Designing a minibinder for a DUF3455 domain-containing protein

How does a small protein get a grip on a surface of strands and loops, where oily side chains lie beside polar groups already well served by water? Covering the first is generally favorable, while covering the second has a cost unless they find new partners. That is the problem this site on a DUF3455 domain-containing protein from Pseudomonadota poses for a 63-residue minibinder.

Target sequence: MVSARLAVLGIPMALAAGAVPAHGSGVMALQGRGVQIYVCQGSPEAHAWKLVGPEATLTDAAGRPAGRHYAGPAWQASDGSTVIGAVVASARPDGAIPWLVLRATSHAGNGMFAGVTFVTRSQTAGGLPPSGGCDAAHAGMRARSPYSATYSFFGTP

Starting binder: MKFDDFDEEEKKYLKRLLREMLKRLPPGKFKFYIKDDDGEIKEYPFNKKMLKKFMKFFRKLLF

The two are predicted to dock like this:
């Protein structure tokens, strides 16, 4: 559908003309590749790898740089626009980090992410914490677990 | 971020996104996590073969 403008009233669609159209037909998928960063933390009873956040690049379907992904969780497009989300649903396949649905909670900048209302993470590979190596002797150590995923960015009508 | 903050169009869109994501999962058993209106994370078992029943359950529960 050619979307003249999205009906996202809390996001001024005039600022994101052509970025994220209404009715979900403006889905943009970017490939994320990078690491999940963990830190070995403990309580008096146990130590475990705790997720600090991702460090990932985002590329478009042609493989061109399109942005980056970091803790928030936040996605920043190459035009500087940023969306932060909160997980509303997840499903975890064996052997990889969960697939996610996130609702956008805040935006910065007027670029392509200004109209985003939902983000999904799918087709996940890797990114799990190390299977061991976190105990009292290793408290404070970090681990970088390689991962990839597809991030899809949606606007609502 | 409670579902009460979603307008009706957002809820419909979220339902569609959940269905499409769950359809694409590989075969097997999964744990599905969703945050309820009180902010508590609820865990549900999910199997791809149960997708229609699962979505009917969540429609009544969340939407």
């Amino acid at each position: 559908m050619v979307s003249a403008r999205l009906a996202v009233l809390g996001i001024p669609m005039a600022l994101a003309a052509g970025a994220v159209p209404a009715h979900g037909s403006g889905v943009m998928a970017l490939q994320g590749r990078g690491v999940q960063i963990y830190v070995c933390q403990g309580s008096p009873e146990a130590h475990a790898w705790k997720l600090v956040g991702p460090e990932a690049t985002l590329t478009d379907a042609a493989g061109r740089p399109a942005g980056r992904h970091y803790a928030g969780p936040a996605w920043q497009a190459s035009d500087g626009s940023t969306v932060i989300g909160a997980v509303v649903a997840s499903a975890r396949p064996d052997g990889a980090i969960p697939w996610l649905v996130l609702r956008a909670t805040s935006h910065a900048g007027n670029g392509m992410f200004a109209g985003v209302t939902f983000v999904t993470r799918s087709q996940t590979a890797g990114g799990l914490p190390p299977s061991g190596g976190c105990d009292a002797a290793h408290a404070g150590m970090r681990a970088r677990s390689p991962y990839s995923a597809t991030y899809s960015f949606f606007g609502t009508p | 971020m409670k579902f009460d903050d979603f307008d009706e169009e957002e809820k419909k869109y979220l339902k569609r996104l959940l269905r499409e994501m769950l359809k694409r999962l590989p075969p097997g058993k999964f744990k599905f996590y969703i945050k309820d209106d009180d902010g508590e994370i609820k865990e549900y078992p999910f199997n791809k073969k149960m997708l229609k029943k699962f979505m009917k359950f969540f429609r009544k529960l969340l939407f």

All structures and binding outcomes here are computed predictions, with nothing measured in the laboratory. Each trial makes replacements in the baseline, the best binder so far, and is compared with it.

1. The starting binder has no reliably modelled position on the target, so its contacts are unknown. Is Leu14Asp/Leu17Arg/Ile34Leu, affecting two helix positions and one in the first strand, an upgrade? No, a predicted downgrade, and the baseline stays. The variant cannot be placed reliably either, so contacts offer no explanation. Exchanging two leucines for charged residues may remove useful nonpolar surface.

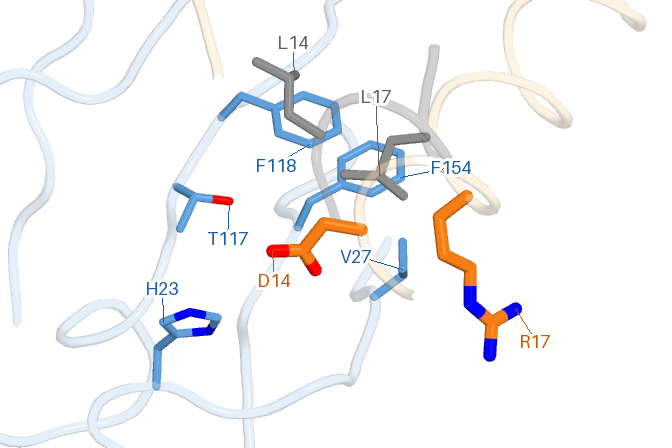
Leu14Asp/Leu17Arg near target His23, Phe118 and Phe154, with the old binder laid onto the new pose, old side chains in gray, new ones in orange and target residues in blue. Only one of the repeated predictions is pictured each time, with dashes for its possible hydrogen bonds; the text counts only contacts that most of the models share.

2. Is Phe6Tyr/Phe32Val worth making, at a loop position and a strand position with no known contacts? Probably, yes. A large gain in binding is predicted, and this becomes the baseline. The binder now has a defined position, with Tyr6 against target Arg103 and Phe118, and Val32 grazing target Ser90 and Ala91. A ring with a polar tip may suit that mixed patch, or the smaller valine may let the strand settle. Neither replacement can take the credit alone.

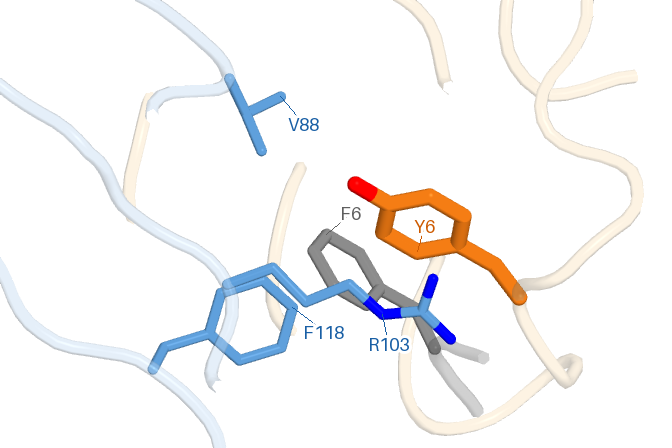
Phe6Tyr with target Val88, Arg103 and Phe118.

3. Binder Tyr6 rests on target Arg103 and Phe118, helix residue Glu9 has no lasting contact, and the Lys35 backbone hydrogen-bonds to that of target Val88. If the baseline acquires Tyr6Glu/Glu9Tyr/Lys35Glu, which way does binding move? Sharply downward in the prediction, so the set is dropped. Tyr9 reaches target Pro157 and Glu35 keeps the backbone bond, but Glu6 holds nothing steadily, and binder Asp5 loses its backbone hydrogen bond to target Arg103. Losing the ring at position 6 plausibly loosens this loop.

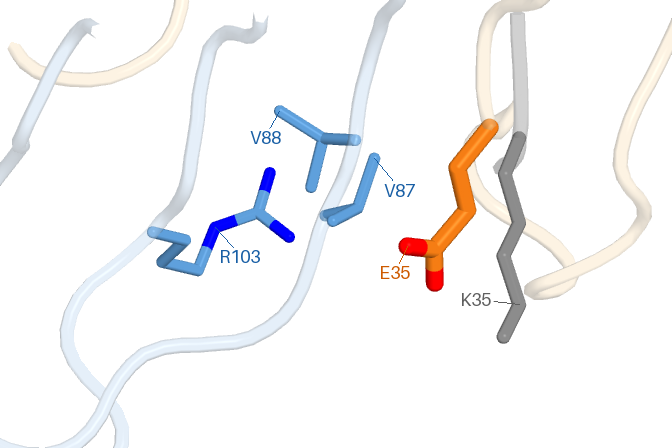
Lys35Glu with target Val87, Val88 and Arg103, the old binder laid onto the new pose.

4. In the binder's helix Arg24 leans on target Trp99, while loop residue Lys29 has no regular partner. What is the call on Arg24Ser/Lys29Leu: keep, cut or indifferent? Cut; predicted binding is far worse. The variant has no dependable placement. Serine may be too short to cover the tryptophan, although an exposed leucine in the loop could also be responsible.

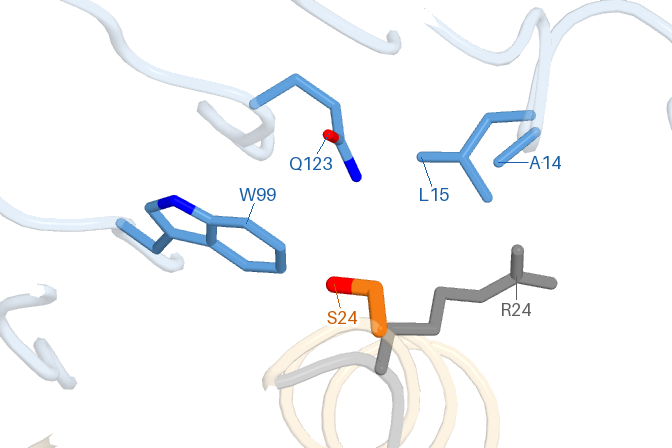
Arg24Ser near target Trp99 and Gln123, the variant laid onto the earlier pose.

5. Helix residue Leu17 meets target Phe118 and Phe154. In the following loop, Leu25 meets target Ala91 and Trp99, and Pro26 has no consistent contact. Is Leu17Tyr/Leu25Pro/Pro26Arg an upgrade? No, a large predicted downgrade, and it is discarded. The binder's position again becomes uncertain. Altering two nonpolar contacts while moving a proline could disturb both the fit and the loop's shape.

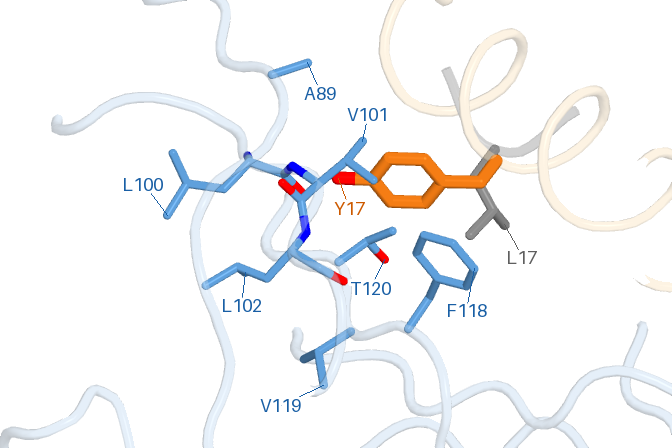
Leu17Tyr near target Val101, Phe118 and Thr120, the variant laid onto the earlier pose.

6. Is Glu9Ala worthwhile, given that this helix glutamate makes no lasting contact with the target? Probably, yes. The predicted gain is large, and Ala9 joins the baseline. It only brushes target Pro157, but binder Leu17 now reaches target Thr120, and binder Ile34 reaches target Ala89. Alanine favors helices and carries no charge, so the benefit may come indirectly, from a better-seated helix.

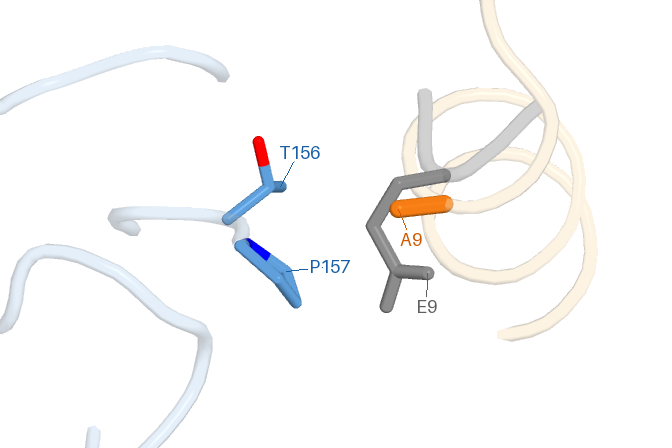
Glu9Ala with target Thr156 and Pro157.

7. Binder Leu17 sits among target Val101, Phe118, Thr120 and Phe154, while strand residue Lys31 skims target Ser90, Ala91 and Arg92. Where does binding go with Leu17Asn/Lys31Val? Far downward, by prediction, so the baseline stands. The binder adopts a different pose, with Asn17 hydrogen-bonding to target Thr117 and touching Phe118, and Val31 pairing backbones with target Ser90. These bonds apparently cannot make up for taking leucine out of a largely hydrophobic patch.

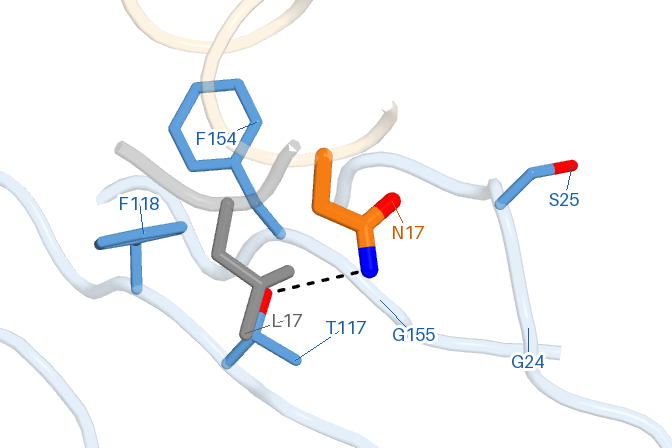
Leu17Asn with target Thr117, Phe118 and Phe154, the old binder laid onto the new pose.

8. Helix residue Tyr13 lies against target Phe118, Phe154, Gly155 and Thr156 and hydrogen-bonds to the Gly155 backbone. Nearby Arg16 grazes target Gly24, and strand residue Tyr33 pairs backbones with target Ser90. Keep, cut or indifferent for Tyr13Met/Arg16Ile/Tyr33Thr? Keep; predicted binding improves, making this the baseline. Met13 gives up target Gly155 but retains the other partners and adds Pro21. Ile16 lightly touches target Val20, and Thr33 preserves the backbone bond. Flexible methionine may fit the aromatic patch better, though its effect is not isolated.

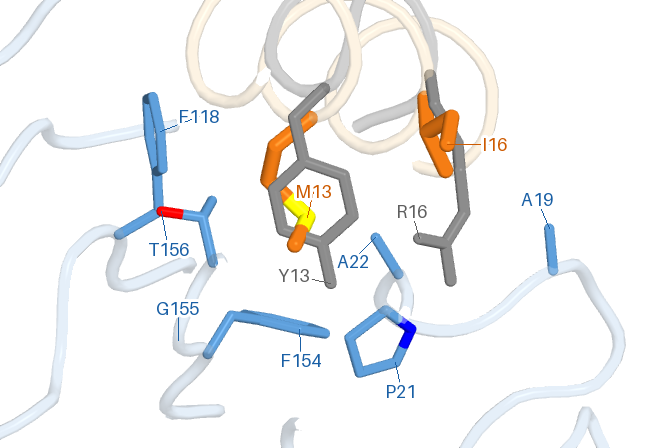
Tyr13Met/Arg16Ile with target Pro21, Phe118, Phe154 and Thr156.

9. Is Met21Val an upgrade, where the helix methionine contacts target Ser90, Trp99 and Leu100? No, more of a predicted sidegrade, and Met21 stays. Valine meets target Trp99, Val101 and Thr120. Binder Pro26 gains target Trp99, while binder Leu17 loses target Val101. The gains and losses seem to cancel.

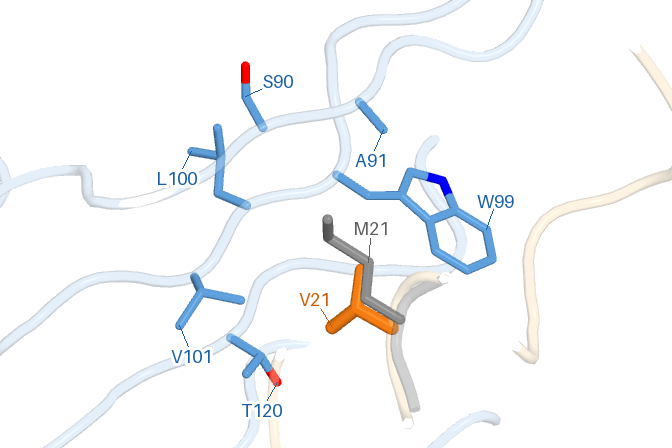
Met21Val with target Ser90, Trp99, Leu100, Val101 and Thr120.

10. On the helix, Lys12 and Glu20 have no steady partners, and Arg24 rests on target Trp99. Is Lys12Arg/Glu20Thr/Arg24Gln worth it? Not for binding; little change is expected, and the baseline remains. Arg12 and Thr20 are likewise unengaged, Gln24 still covers the tryptophan, and binder Met21 adds target Val101. This suggests that reach matters more than charge at position 24.

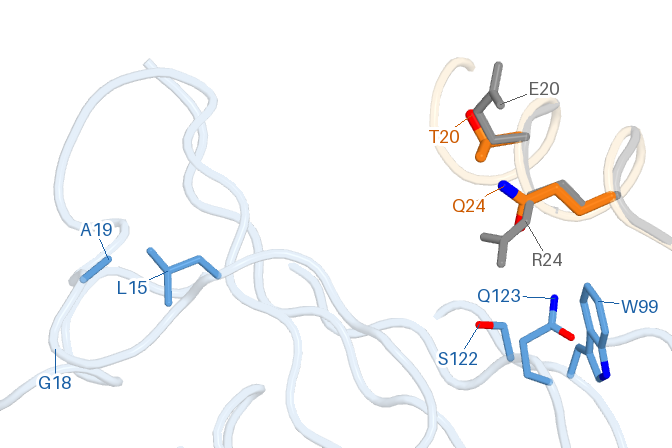
Arg24Gln/Glu20Thr with target Trp99, Ser122 and Gln123.

11. Strand residue Lys31 makes only glancing contact with target Ser90, Ala91 and Arg92. Which way would Lys31Met move binding? Probably nowhere; the prediction is flat, and lysine stays. Methionine skims the same residues, so charge appears to matter little at this peripheral position.

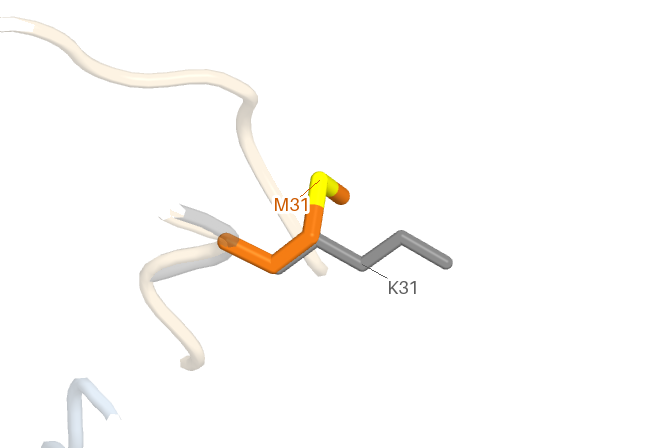
Lys31Met, with no target residue close enough to be drawn.

12. What is the call on Leu25Lys, which replaces the loop leucine lying against target Ala91 and Trp99? Cut; modelled binding worsens greatly. Lysine finds no stable contact, and the binder shifts. Its Pro26 takes over those partners and its Pro27 meets target Pro93, but binder Tyr6, Met21 and Phe30 lose target Phe118, Ser90 and Arg92, respectively. Leucine seems to be a hydrophobic anchor that aligns even distant contacts, a role poorly suited to a charged side chain that prefers water.

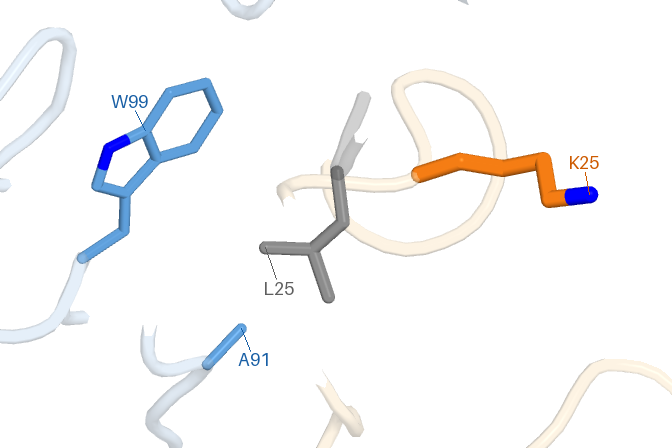
Leu25Lys with target Ala91 and Trp99.

13. Helix residue Glu10 forms a salt bridge with target Arg103 and touches Phe118, while binder Lys35 both rests on target Val88 and bonds to its backbone. Is Glu10Gln/Lys35Leu an upgrade? No, a steep predicted downgrade, and it is set aside. Gln10 still touches Phe118 but offers Arg103 only a hydrogen bond. Leu35 keeps just the backbone bond, binder Ile34 loses target Ala89, and binder Met21 gains target Val101. The missing charge pair is a likely cause, though looser strand packing may contribute.

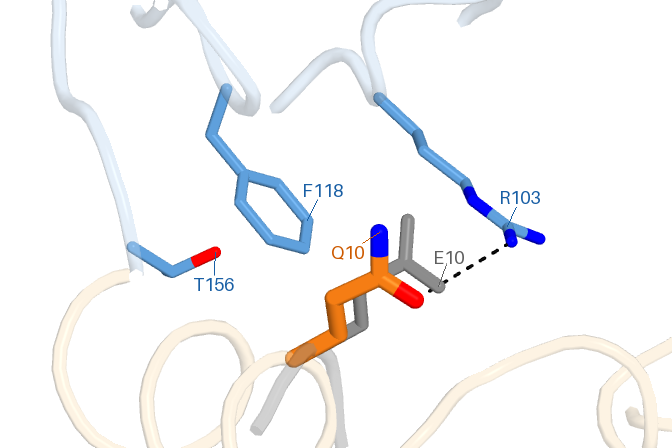
Glu10Gln with target Arg103, Phe118 and Thr156.

14. Binder Tyr6 contacts target Arg103 and Phe118, Met21 contacts target Ser90, Trp99 and Leu100, and Lys35 holds target Val88. Does Tyr6Phe/Met21Leu/Lys35Val pay off? Not in predicted binding, which stays about level, so the baseline holds. Phe6 and Val35 preserve the old contacts, while Leu21 lets go of Ser90. Binder Leu14 and Leu18 gain target Val101 and Ala89, respectively, and Met13 loses target Thr156. The hydroxyl at position 6 looks dispensable here, hinting that Val32 mattered in trial 2.

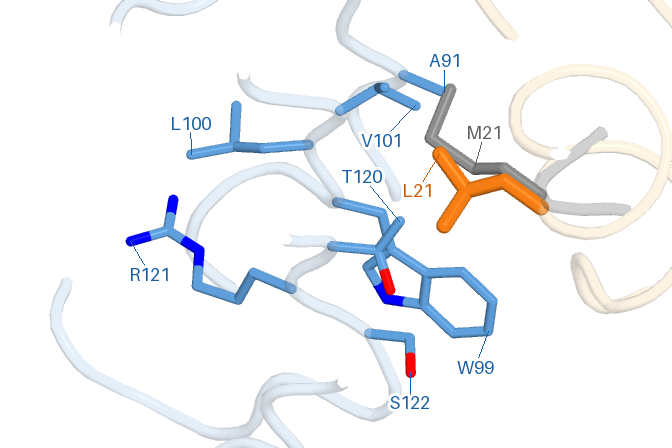
Met21Leu with target Trp99, Leu100 and Val101.

15. Binder Met13 lies among target Pro21, Phe118, Phe154 and Thr156. With Met13Leu, where does binding head? Probably nowhere; it is computed to be similar, and methionine stays. Leucine keeps Phe118 and Thr156, and binder Ala9 also settles against Thr156. Either sizeable nonpolar side chain appears adequate.

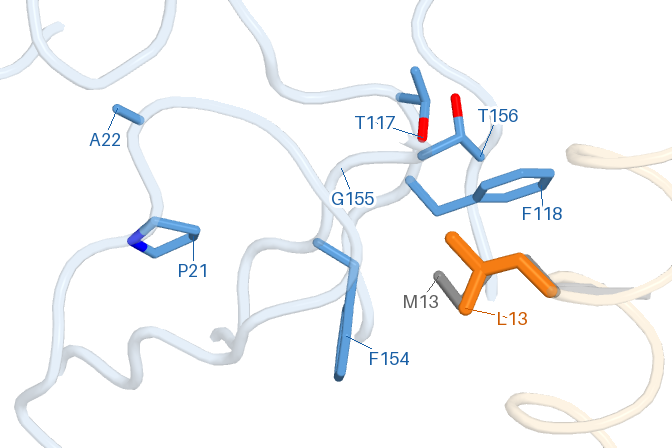
Met13Leu with target Pro21, Phe118, Phe154 and Thr156.

16. Met13 occupies that same patch, Tyr6 covers target Arg103 and Phe118, and Arg24 covers target Trp99. Keep, cut or indifferent for Tyr6Asp/Met13Ala/Arg24Lys? Cut; predicted binding falls a long way. Asp6 disengages, Ala13 reaches only Phe118, and Lys24 retains Trp99. As the pose shifts, binder Leu14 and Met21 gain target Val101, but Asp5 loses its bond to target Arg103 and Ile34 leaves target Ala89. Stripping bulk from positions 6 and 13 probably uncovers too much of the patch.

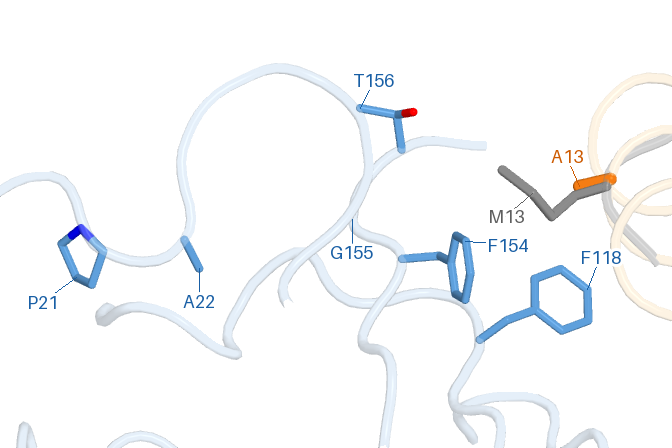
Met13Ala with target Pro21, Phe118, Phe154 and Thr156.

17. Is Lys35Arg an upgrade, where the strand lysine lies against target Val88 and pairs with its backbone? No, a sidegrade by prediction, and it is not adopted. Arginine keeps both contacts and adds a hydrogen bond to the backbone of target Val87. That bond may do little more than replace one with water.

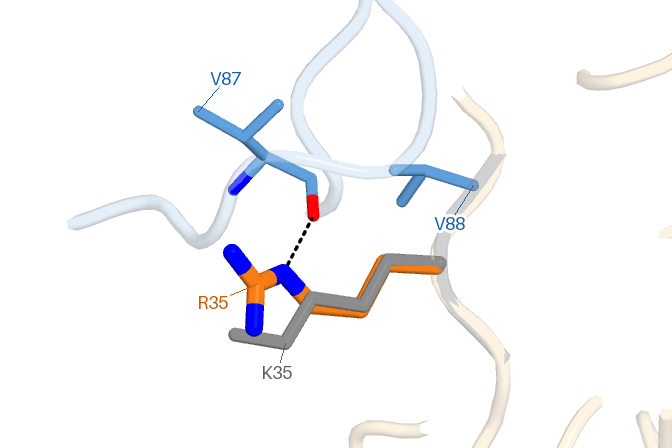
Lys35Arg with target Val87 and Val88.

18. Binder Thr33 pairs backbones with target Ser90. Is Thr33Met worth making? Not for binding; no real change is expected, and threonine stays. The bond persists, although binder Ile34 loses target Ala89. Tyrosine, threonine and methionine all support this pairing, which suggests that the position works mainly through its backbone.

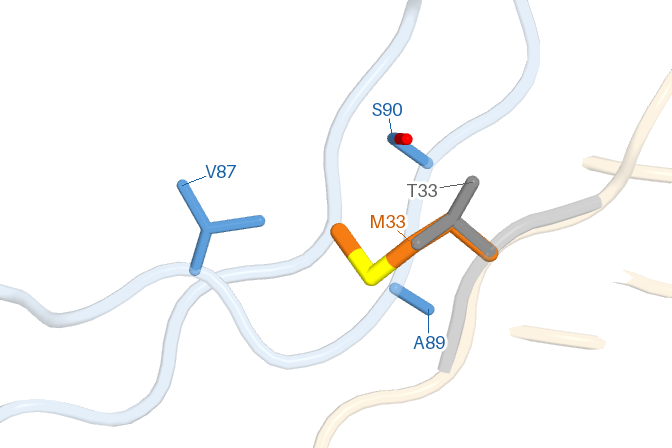
Thr33Met with target Val87, Ala89 and Ser90.

The best design overall comes from trial 8. It carries Phe6Tyr/Glu9Ala/Tyr13Met/Arg16Ile/Phe32Val/Tyr33Thr, has a confidently modelled interface and is predicted to bind far better than the start.

Final binder: MKFDDYDEAEKKMLKILLREMLKRLPPGKFKVTIKDDDGEIKEYPFNKKMLKKFMKFFRKLLF

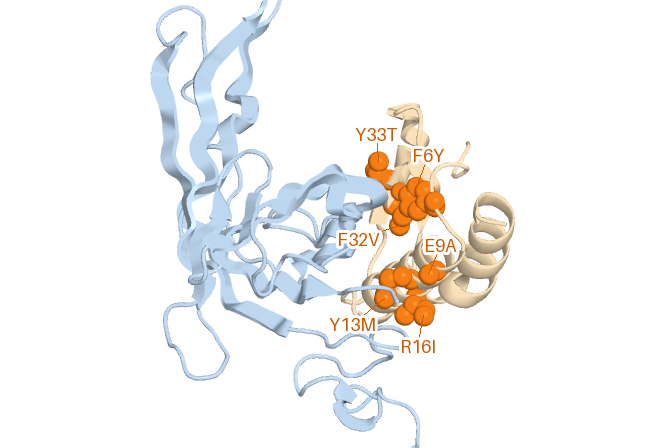
The whole final complex, with the target pale blue, the binder pale orange and side chains that differ from the start as orange spheres.

So what does this target want from a binder? The predictions favor a nonpolar helix face over target Phe118 and Phe154, with methionine or leucine at binder position 13 and leucines at 14 and 17. Beside target Arg103 they favor an aromatic ring at 6 and glutamate at 10, with alanine preferred to glutamate at 9. Around target Trp99 they favor leucine at 25, methionine, leucine or valine at 21, and a long side chain such as arginine or glutamine at 24.

Binder Pro26 and Phe30 cover target Pro93, and the strand completes the modelled interface, with Ile34 against target Ala89 and backbone bonds from positions 33 and 35 to target Ser90 and Val88. Those two positions accept several side chains.

The clearest thing to avoid, according to the predictions, is lysine at 25. Acidic residues at 6, glutamine at 10, alanine at 13, polar residues at 17 and serine at 24 also look unfavorable, though each appears only alongside other replacements.